The target is CMP-N-acetylneuraminic acid synthetase from Bradyrhizobium, possibly a single domain of it: MNAPPGKPSFAALVPLRGGSKSIPGKNIKPFCGQPLCAWTLRALLDCGMISRVFVSTDSEEIAAVARSIDSRILIHPRPTHLAADNSTTEEAIYDLIDACDIPEKYLITAQATSPQTTHHDVSAAISHLAASGADSLVTCVRTRRFFWNDDATPINYDPARRPLRQRWNGTLMENGAFYISTVDRLRERSARLHGKIAVYEMDESTSIELDELSDWEALEATFRRNIAG

The starting binder is a nanobody of 120 residues: QVQLQESGGGLVQAGGSLRLSCAASGSVSGINAMGWYRQAPGKQRELLASINRRGNTRYADSVKDRFTISRDNAKNTVYLQINSLKPEDTAVYYCNSYAWADPTTLERYWGQGTQVTVSS

Structure prediction before any mutation:
């Protein structure tokens, strides 16, 4: 009897810096009654395809909060020089991969600033990655807005043939929710999006990033209605 | 707790070579990655090379042609062979290790550093 083809395994990383200029303590600030990061972390933990969930942080306070959310969460201490304002998400990813062996084939990097991500989204994105044969995946929303360059040239439509929005597919726009990357390519210092790239389309309501307090209040109101029970 | 002790630094003429060693002691069973950083005066500490338990290596682009990292898992020791040294390689060289302090928490450990000085 042949074993079924091995399912690729997934690890996940949620980078949570202690510093935030726009919203102090953003990653652990209460959002709908729980630390902001708790929503993303639980979505990943609820996904059966994810074997390990890491928090990468320079903050002992964030590490303590992450431990209190779920005892399965693995803490990766980010070196101070990789937690500066100009540090990239790739630097945190590379430090994790350097720090410990990641035998999983794929790494999911998810952002706490997109708390609407669900385990259904993550599971569907994993299935889409597999079906497409892609090496990496980005999450997007579909926007039906017209974009222009600074030099007064159009980006995504022909002004002489302006499409009707209800009959137009529009443009895919990253929503910052999560990325899936091939670990072996990250070991070689490839960016998080590499090789053949798949796009997982998420609902347009997920286009809001939590960058300002006004975004926070608006998204909390929406999120509360969704979990009203 | 993991303790890291570097050795092998010193004064060397440009074009020369040194072999740095870093021995880990203490709670060594949880050691995972080991690596080397350096910090020149007035500069940020920079990663030079890392090596995981399986021997997979990674190098900074600035040194990949001249530096070689290796490890002896039985001795919990990591080495850095640094060849074709230039005056700009003058720095304190630090050993680094990641180790599981408990089943869920990685911790980072640093040695005290060893000085490498390259004369022109």
């Amino acid at each position: 009897m042949n074993a079924p083809p091995g399912k690729p395994s997934f690890a996940a990383l949620v980078p949570l810096r202690g510093g935030s200029k726009s919203i102090p303590g953003k990653n652990i600030k209460p959002f709908c009654g729980q630390p902001l990061c708790a929503w993303t972390l639980r979505a990943l933990l609820d996904c059966g395809m994810i074997s390990r969930v890491f928090v990468s942080t320079d903050s002992e306070e964030i590490a303590a909060v992450a431990r209190s959310i779920d005892s399965r969460i693995l803490i990766h201490p980010r070196p101070t020089h990789l937690a500066a304002d100009n540090s990239t998400t790739e630097e945190a990813i590379y430090d994790l991969i350097d720090a410990c062996d990641i035998p999983e084939k794929y790494l999911i990097t998810a952002q706490a600033t997109s708390p609407q991500t669900t385990h259904h989204d993550v599971s569907a994105a994993i299935s889409h990655l597999a079906a497409s044969g892609a090496d990496s995946l980005v999450t997007c929303v579909r926007t039906r807005r017209f974009f222009w360059n600074d030099d007064a040239t159009p980006i995504n439509y022909d002004p002489a043939r302006r499409p009707l929005r209800q009959r137009w597919n529009g443009t895919l726009m990253e929503n910052g929710a999560f990325y899936i990357s091939t670990v072996d390519r990250l070991r070689e210092r490839s960016a998080r999006l590499h090789g053949k790239i798949a796009v997982y389309e998420m609902d347009e309501s997920t286009s809001i990033e939590l960058d300002e307090l006004s975004d926070w209040e608006a998204l909390e109101a929406t999120f509360r209605r969704n979990i009203a029970g | 707790q993991v303790q890291l002790q570097e050795s092998g630094g010193g004064l060397v003429q440009a074009g020369g070579s040194l072999r740095l060693s870093c021995a880990a002691s203490g709670s060594v069973s949880g050691i995972n990655a080991m690596g080397w950083y350096r910090q020149a005066p007035g500069k940020q500490r920079e990663l030079l090379a890392s090596i995981n338990r399986r021997g997979n290596t990674r190098y900074a682009d600035s040194v990949k042609d001249r530096f070689t990292i290796s490890r002896d898992n039985a001795k919990n020791t990591v080495y850095l062979q640094i060849n074709s040294l230039k005056p700009e390689d003058t720095a304190v060289y630090y050993c680094n290790s990641y180790a599981w302090a408990d089943p869920t928490t990685l911790e980072r450990y640093w040695g005290q550093g060893t000085q490498v000085t390259v004369s022109s």

The site takes in the target's strand residues Leu74 to Pro77, helix residues Asp95, Asp98, Ala99 and Arg187, and nearby loops. The binder's CDR3 loop lies along the strand, while CDR1 and CDR2 meet the region around target Ala99 and Asp101. Residues are numbered sequentially along each chain, not by an antibody scheme. All structures and outcomes here are computed predictions, untested by experiment.

Binder Arg58, in CDR2, forms a salt bridge with target Asp98, hydrogen-bonds to the Arg187 backbone and touches Arg189. Binder Thr104, in CDR3, rests on target Leu74 and pairs its backbone with Ile75. If we swap in R58E and T104W, does the binder hold on any differently?

Yes, it is predicted to lose much of its hold, and both substitutions are dropped. The variant has no reliable placement on the target. Losing the salt bridge or crowding the strand could be responsible, but the two effects cannot be separated.

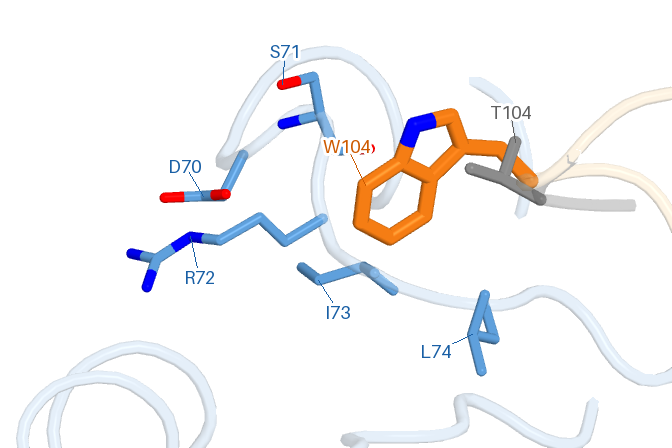
T104W, laid onto the earlier design's pose, is shown with the old side chain gray, the new one orange and target residues Asp70 to Leu74 blue. The close-ups each come from a single predicted structure, whose polar contacts are dashed; the text goes by what most predictions agree on, which may be fewer bonds.

Binder Leu106, in CDR3, shares a backbone hydrogen bond with target Ile75 and leans on Cys100. Does L106M lose or gain affinity relative to the starting design?

It gains predicted affinity and becomes the best design so far. Met106 keeps both contacts and also reaches target Pro77. Nearby, binder Tyr98 meets target His76, binder Trp100 meets target Phe54, and binder Thr105 hydrogen-bonds to target Arg67. The flexible, unbranched methionine may let the whole loop settle more closely.

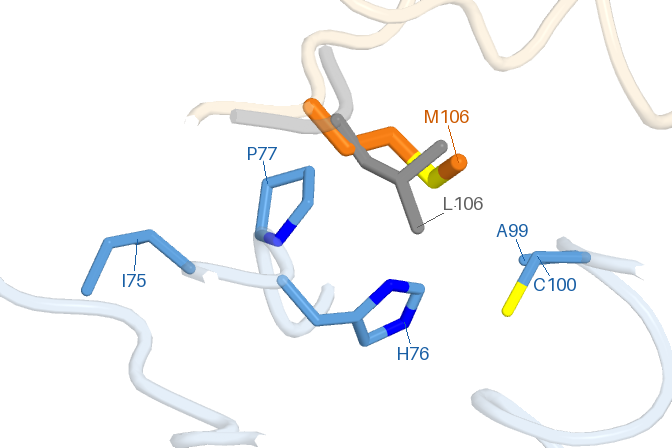
L106M is shown with target Ile75, His76, Pro77, Ala99 and Cys100.

Binder Tyr98, in CDR3, lies against target His76, Pro77 and Ala99 and hydrogen-bonds to Asp95. True or false: Y98R would outperform the best design so far?

False: it is predicted to underperform by a wide margin, so tyrosine stays. No dependable bound arrangement emerges. Arginine could in principle pair with the aspartate, but it probably cannot replace the broad face of the ring.

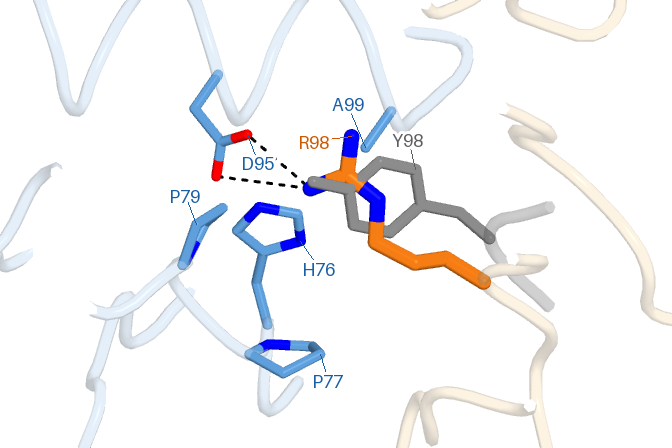
Y98R is shown with target His76, Pro77, Asp95 and Ala99.

Binder Thr104 sits along target Leu74 and Ile75, and binder Arg108, further along CDR3, touches target Pro79. Would T104W with R108H compromise the hold?

Yes, the predicted hold is far weaker, and neither is kept. The variant cannot be placed with confidence. T104W has now appeared in two large losses, suggesting that tryptophan is too bulky here, though a second substitution shares the suspicion each time.

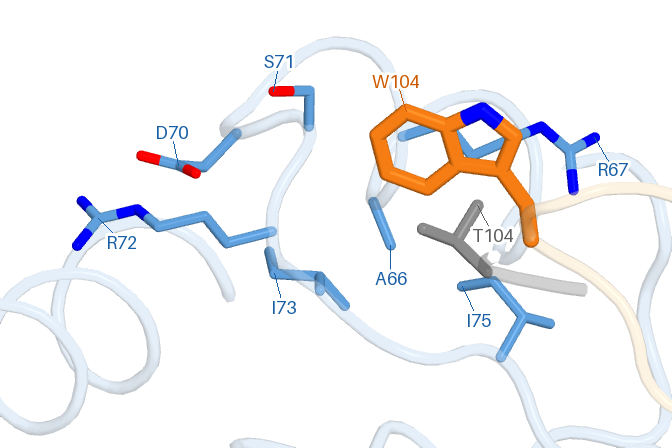
T104W, laid onto the earlier design's pose, is shown near target Arg67, Ser71, Ile73 and Ile75.

Binder Trp100, in CDR3, covers target Phe54 and Leu74, and binder Thr104 touches the same leucine. If we swap in W100Y and T104S, does the hold change?

Yes, the modelled hold falls sharply, and the pair is discarded. There is no trustworthy complex to inspect. Both substitutions remove nonpolar surface beside a hydrophobic patch, so either or both could account for the loss.

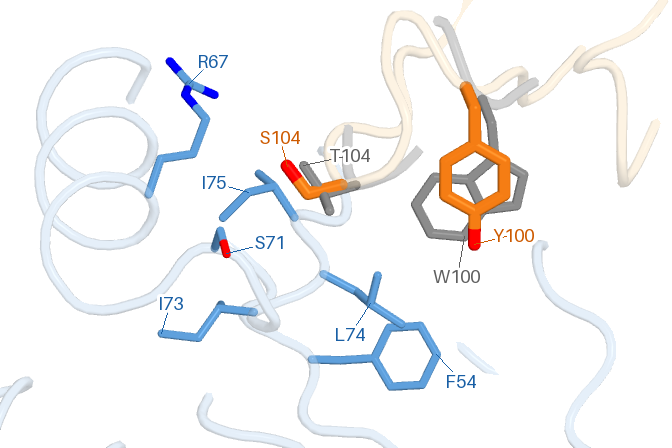
W100Y and T104S are shown with target Phe54, Arg67, Leu74 and Ile75.

Binder Asp102, in CDR3, has no lasting contact with the target. Can you tell whether D102T loses or gains affinity?

It gains affinity in the prediction and is carried forward. Thr102 makes no lasting contact either, so the contacts do not explain the result. Removing a negative charge or altering the loop's preferred shape might contribute.

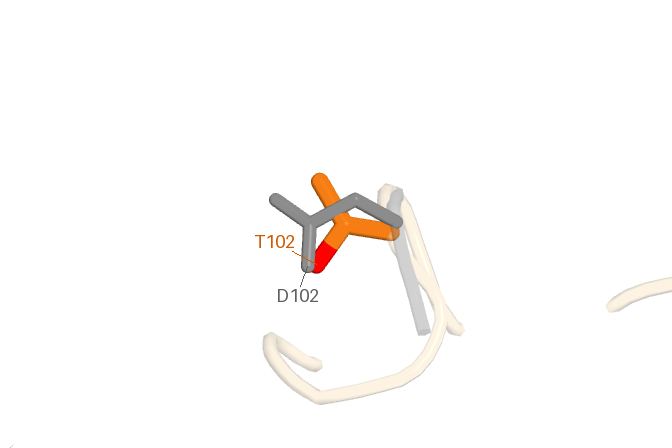
D102T is shown with no target residue near enough to draw.

Binder Arg54, in CDR2, now forms a salt bridge with target Asp101 but sits near the similarly charged Arg187. Binder Glu107, in CDR3, only grazes target Pro77. True or false: R54K with E107R would outperform the best design so far?

True, it is predicted to bind better, and both substitutions are kept. Lys54 just brushes target Asp101, while Arg107 forms a salt bridge with Glu60 on a target helix, despite the positive Arg67 nearby. The new bridge is a plausible source of the gain, but neither substitution is tested alone.

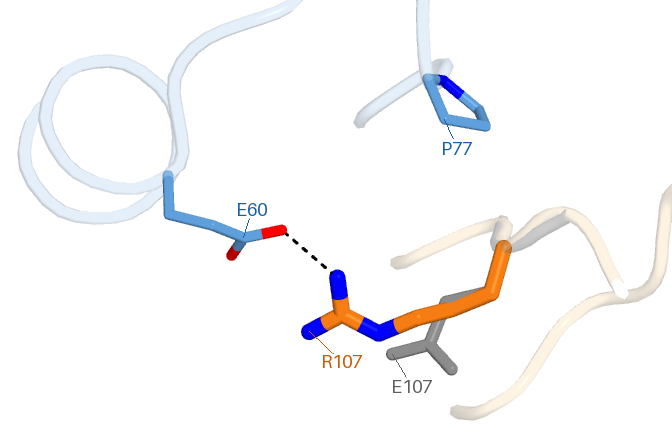
E107R is shown with target Glu60 and Pro77.

Binder Arg108 now lies across target Pro77 and Pro79. Would R108E be likely to compromise the hold?

Yes, the computed hold weakens, and arginine stays. Glu108 leaves Pro79 and scarcely reaches Pro77. The shorter side chain probably covers the prolines less well, and its negative charge may be unwelcome in the neighborhood of target Asp95.

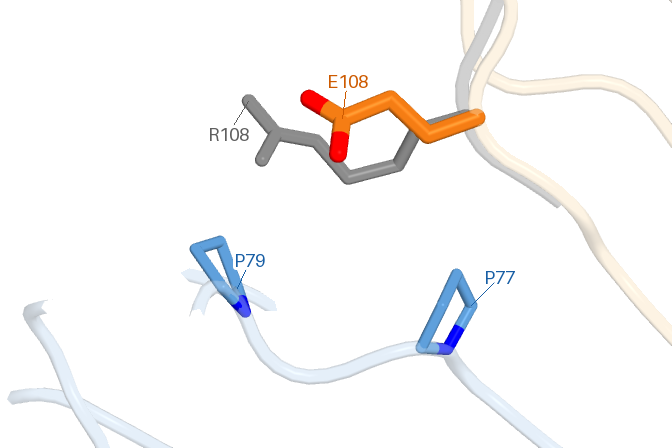
R108E is shown with target Pro77 and Pro79.

Binder Tyr98 still spans target His76, Pro77, Ala99 and Asp95. If we swap Y98R into this updated design, does it hold on any differently?

Yes, it is again predicted to hold far less well, and is set aside. Arg98 forms a salt bridge with target Asp95 and touches Ala99, but gives up His76 and Pro77. Binder Ala33, in CDR1, also loses its backbone hydrogen bond to target Ala99. The bridge, along with new contacts from binder Asn32, Lys54 and Arg58, apparently cannot make up for this.

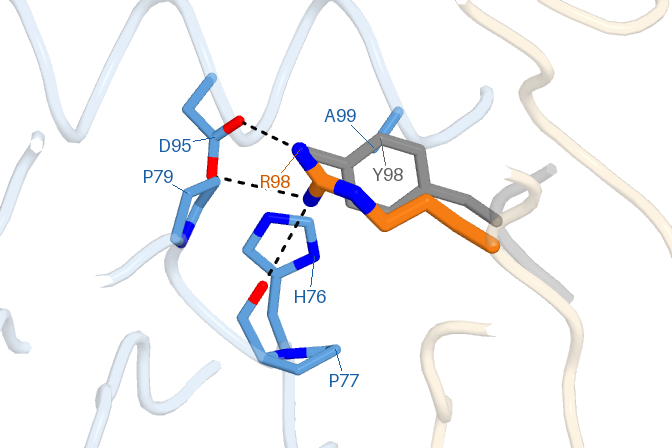
Y98R is shown among target His76, Pro77, Pro79, Asp95 and Ala99.

Y98I puts a branched, nonpolar side chain where the binder's tyrosine touches both the target strand and the Asp95 helix. Does it lose or gain affinity?

It loses predicted affinity and is not kept. Of the tyrosine's partners, Ile98 retains only Ala99. Binder Thr105 and Met106 pick up strand contacts, but the Ala33 backbone bond disappears, binder Asn32 leaves target Cys100, and binder Trp100 leaves target Phe54. Nonpolar character alone seems insufficient here.

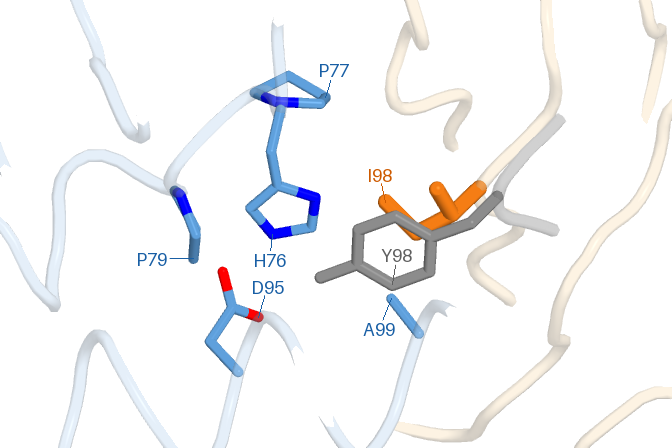
Y98I is shown with target His76, Pro77, Asp95 and Ala99.

Binder Met106 pairs its backbone with target Ile75 and touches Pro77 and Cys100. True or false: going back to leucine with M106L would outperform the best design so far?

False, it is expected to underperform, so methionine stays. Leu106 keeps the same partners, including Pro77, and the losses fall elsewhere: binder Tyr98, Trp100 and Arg108 part from target His76, Phe54 and Pro77, respectively. This supports the idea that methionine helps by letting its neighbors fit.

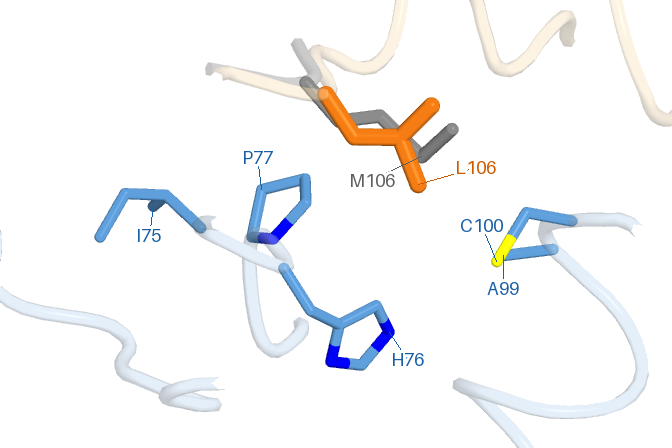
M106L is shown with target Ile75, His76, Pro77, Ala99 and Cys100.

Y98N puts a small polar amide in place of the binder tyrosine that contacts target His76, Pro77, Ala99 and Asp95. Would it compromise the hold?

Yes, the predicted loss is large, and tyrosine is retained. Asn98 touches only target Ala99, and binder Ala33 again loses its backbone bond. Binder Arg108 gains a salt bridge to target Asp95 and a hydrogen bond to the Pro77 backbone, without rescuing the design. Asparagine is probably too short to span strand and helix.

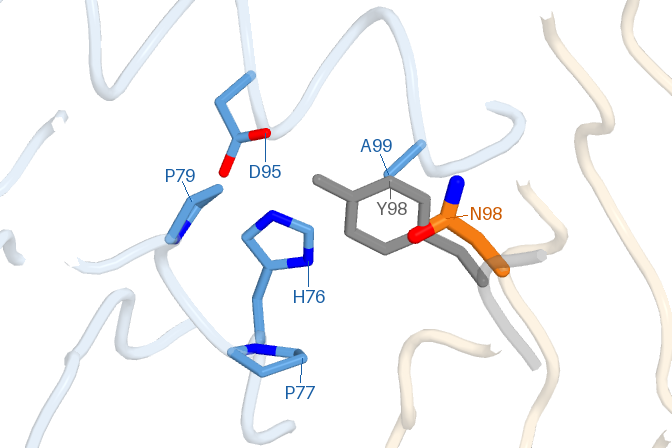
Y98N is shown with target His76, Pro77, Asp95 and Ala99.

Binder Asn32, in CDR1, touches target Cys100 and hydrogen-bonds to the Asp101 backbone, while binder Tyr98 links the target's strand and helix. If we swap in N32A and Y98R together, does the hold change?

Yes, the modelled hold loosens, and neither is kept. Ala32 only skims target Ala99. Arg98 touches Ala99 and engages Asp95 through a salt bridge and a bond to its backbone, but misses His76 and Pro77. The binder's Ala33 bond and its Trp100 contact with target Phe54 also go, although Lys54, Arg58 and Thr105 gain contacts. The loss is milder than with Y98R alone, so the smaller residue at 32 may help the binder accommodate arginine.

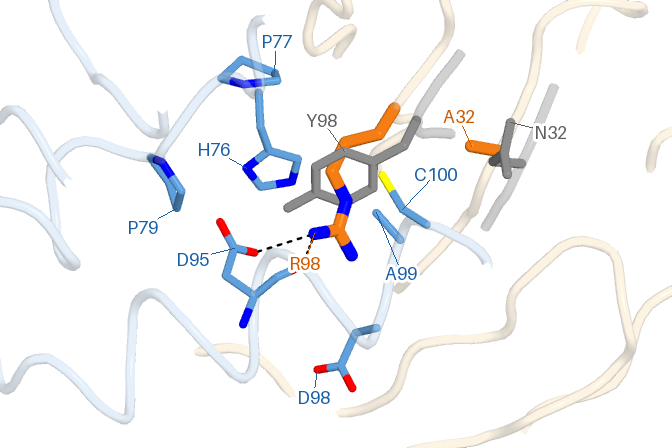
N32A and Y98R are shown with target His76, Pro77, Asp95, Ala99 and Cys100.

Y98F keeps the binder ring that rests on target His76, Pro77 and Ala99, removing only the hydroxyl that can bond to Asp95. Does it lose or gain affinity?

It loses a great deal of predicted affinity and is dropped. Phe98 preserves the ring contacts but lacks the hydrogen bond, and binder Arg108 slips off target Pro77. The hydroxyl therefore appears to matter greatly. The contacts do not explain why phenylalanine fares worse than isoleucine.

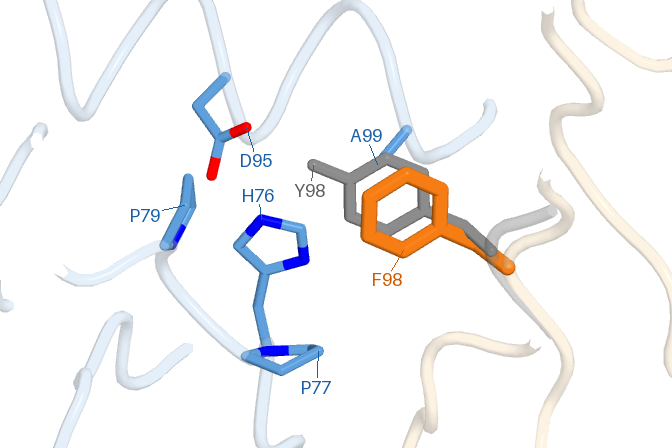
Y98F is shown with target His76, Pro77, Asp95 and Ala99.

The best design overall carries R54K, D102T, L106M and E107R. It is predicted to bind far better than the starting design, with moderate confidence in the modelled interface.

Its sequence is: QVQLQESGGGLVQAGGSLRLSCAASGSVSGINAMGWYRQAPGKQRELLASINRKGNTRYADSVKDRFTISRDNAKNTVYLQINSLKPEDTAVYYCNSYAWATPTTMRRYWGQGTQVTVSS

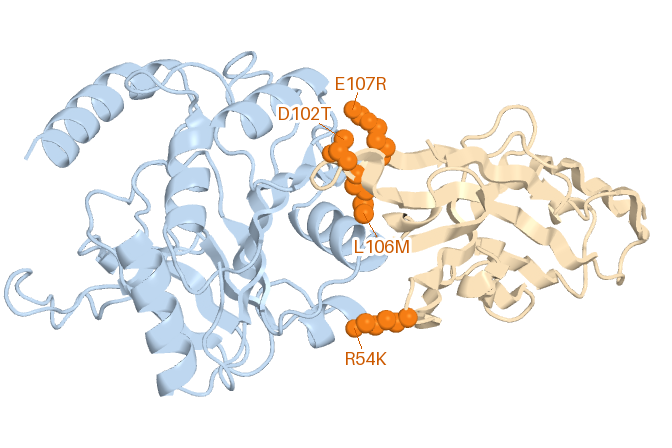
The final complex is shown with the target pale blue, the binder pale orange and the side chains that differ from the start as orange spheres.

Against this target, the predictions favor a CDR3 that pairs its backbone with target Ile75 through binder positions 104 and 106, supported by a backbone bond from binder Ala33 to target Ala99. The clearest preference is for tyrosine at binder position 98, offering both a ring for target His76 and Pro77 and a hydroxyl for Asp95. Methionine is favored over leucine at 106, and arginine over glutamate at 108, beside the target's prolines. Threonine is favored over aspartate at 102 for reasons that remain unclear. Binder Lys54 and Arg107 are favored as a pair, with the arginine reaching target Glu60.

The predictions also favor keeping binder Trp100 and Thr104 on the hydrophobic patch around target Leu74, and binder Arg58 beside the target's Arg187 backbone, though that evidence comes only from paired substitutions. They argue against a bulky residue at 104, against reversing the charge at 108, and above all against replacing Tyr98, even with a near twin or a residue that offers a new salt bridge.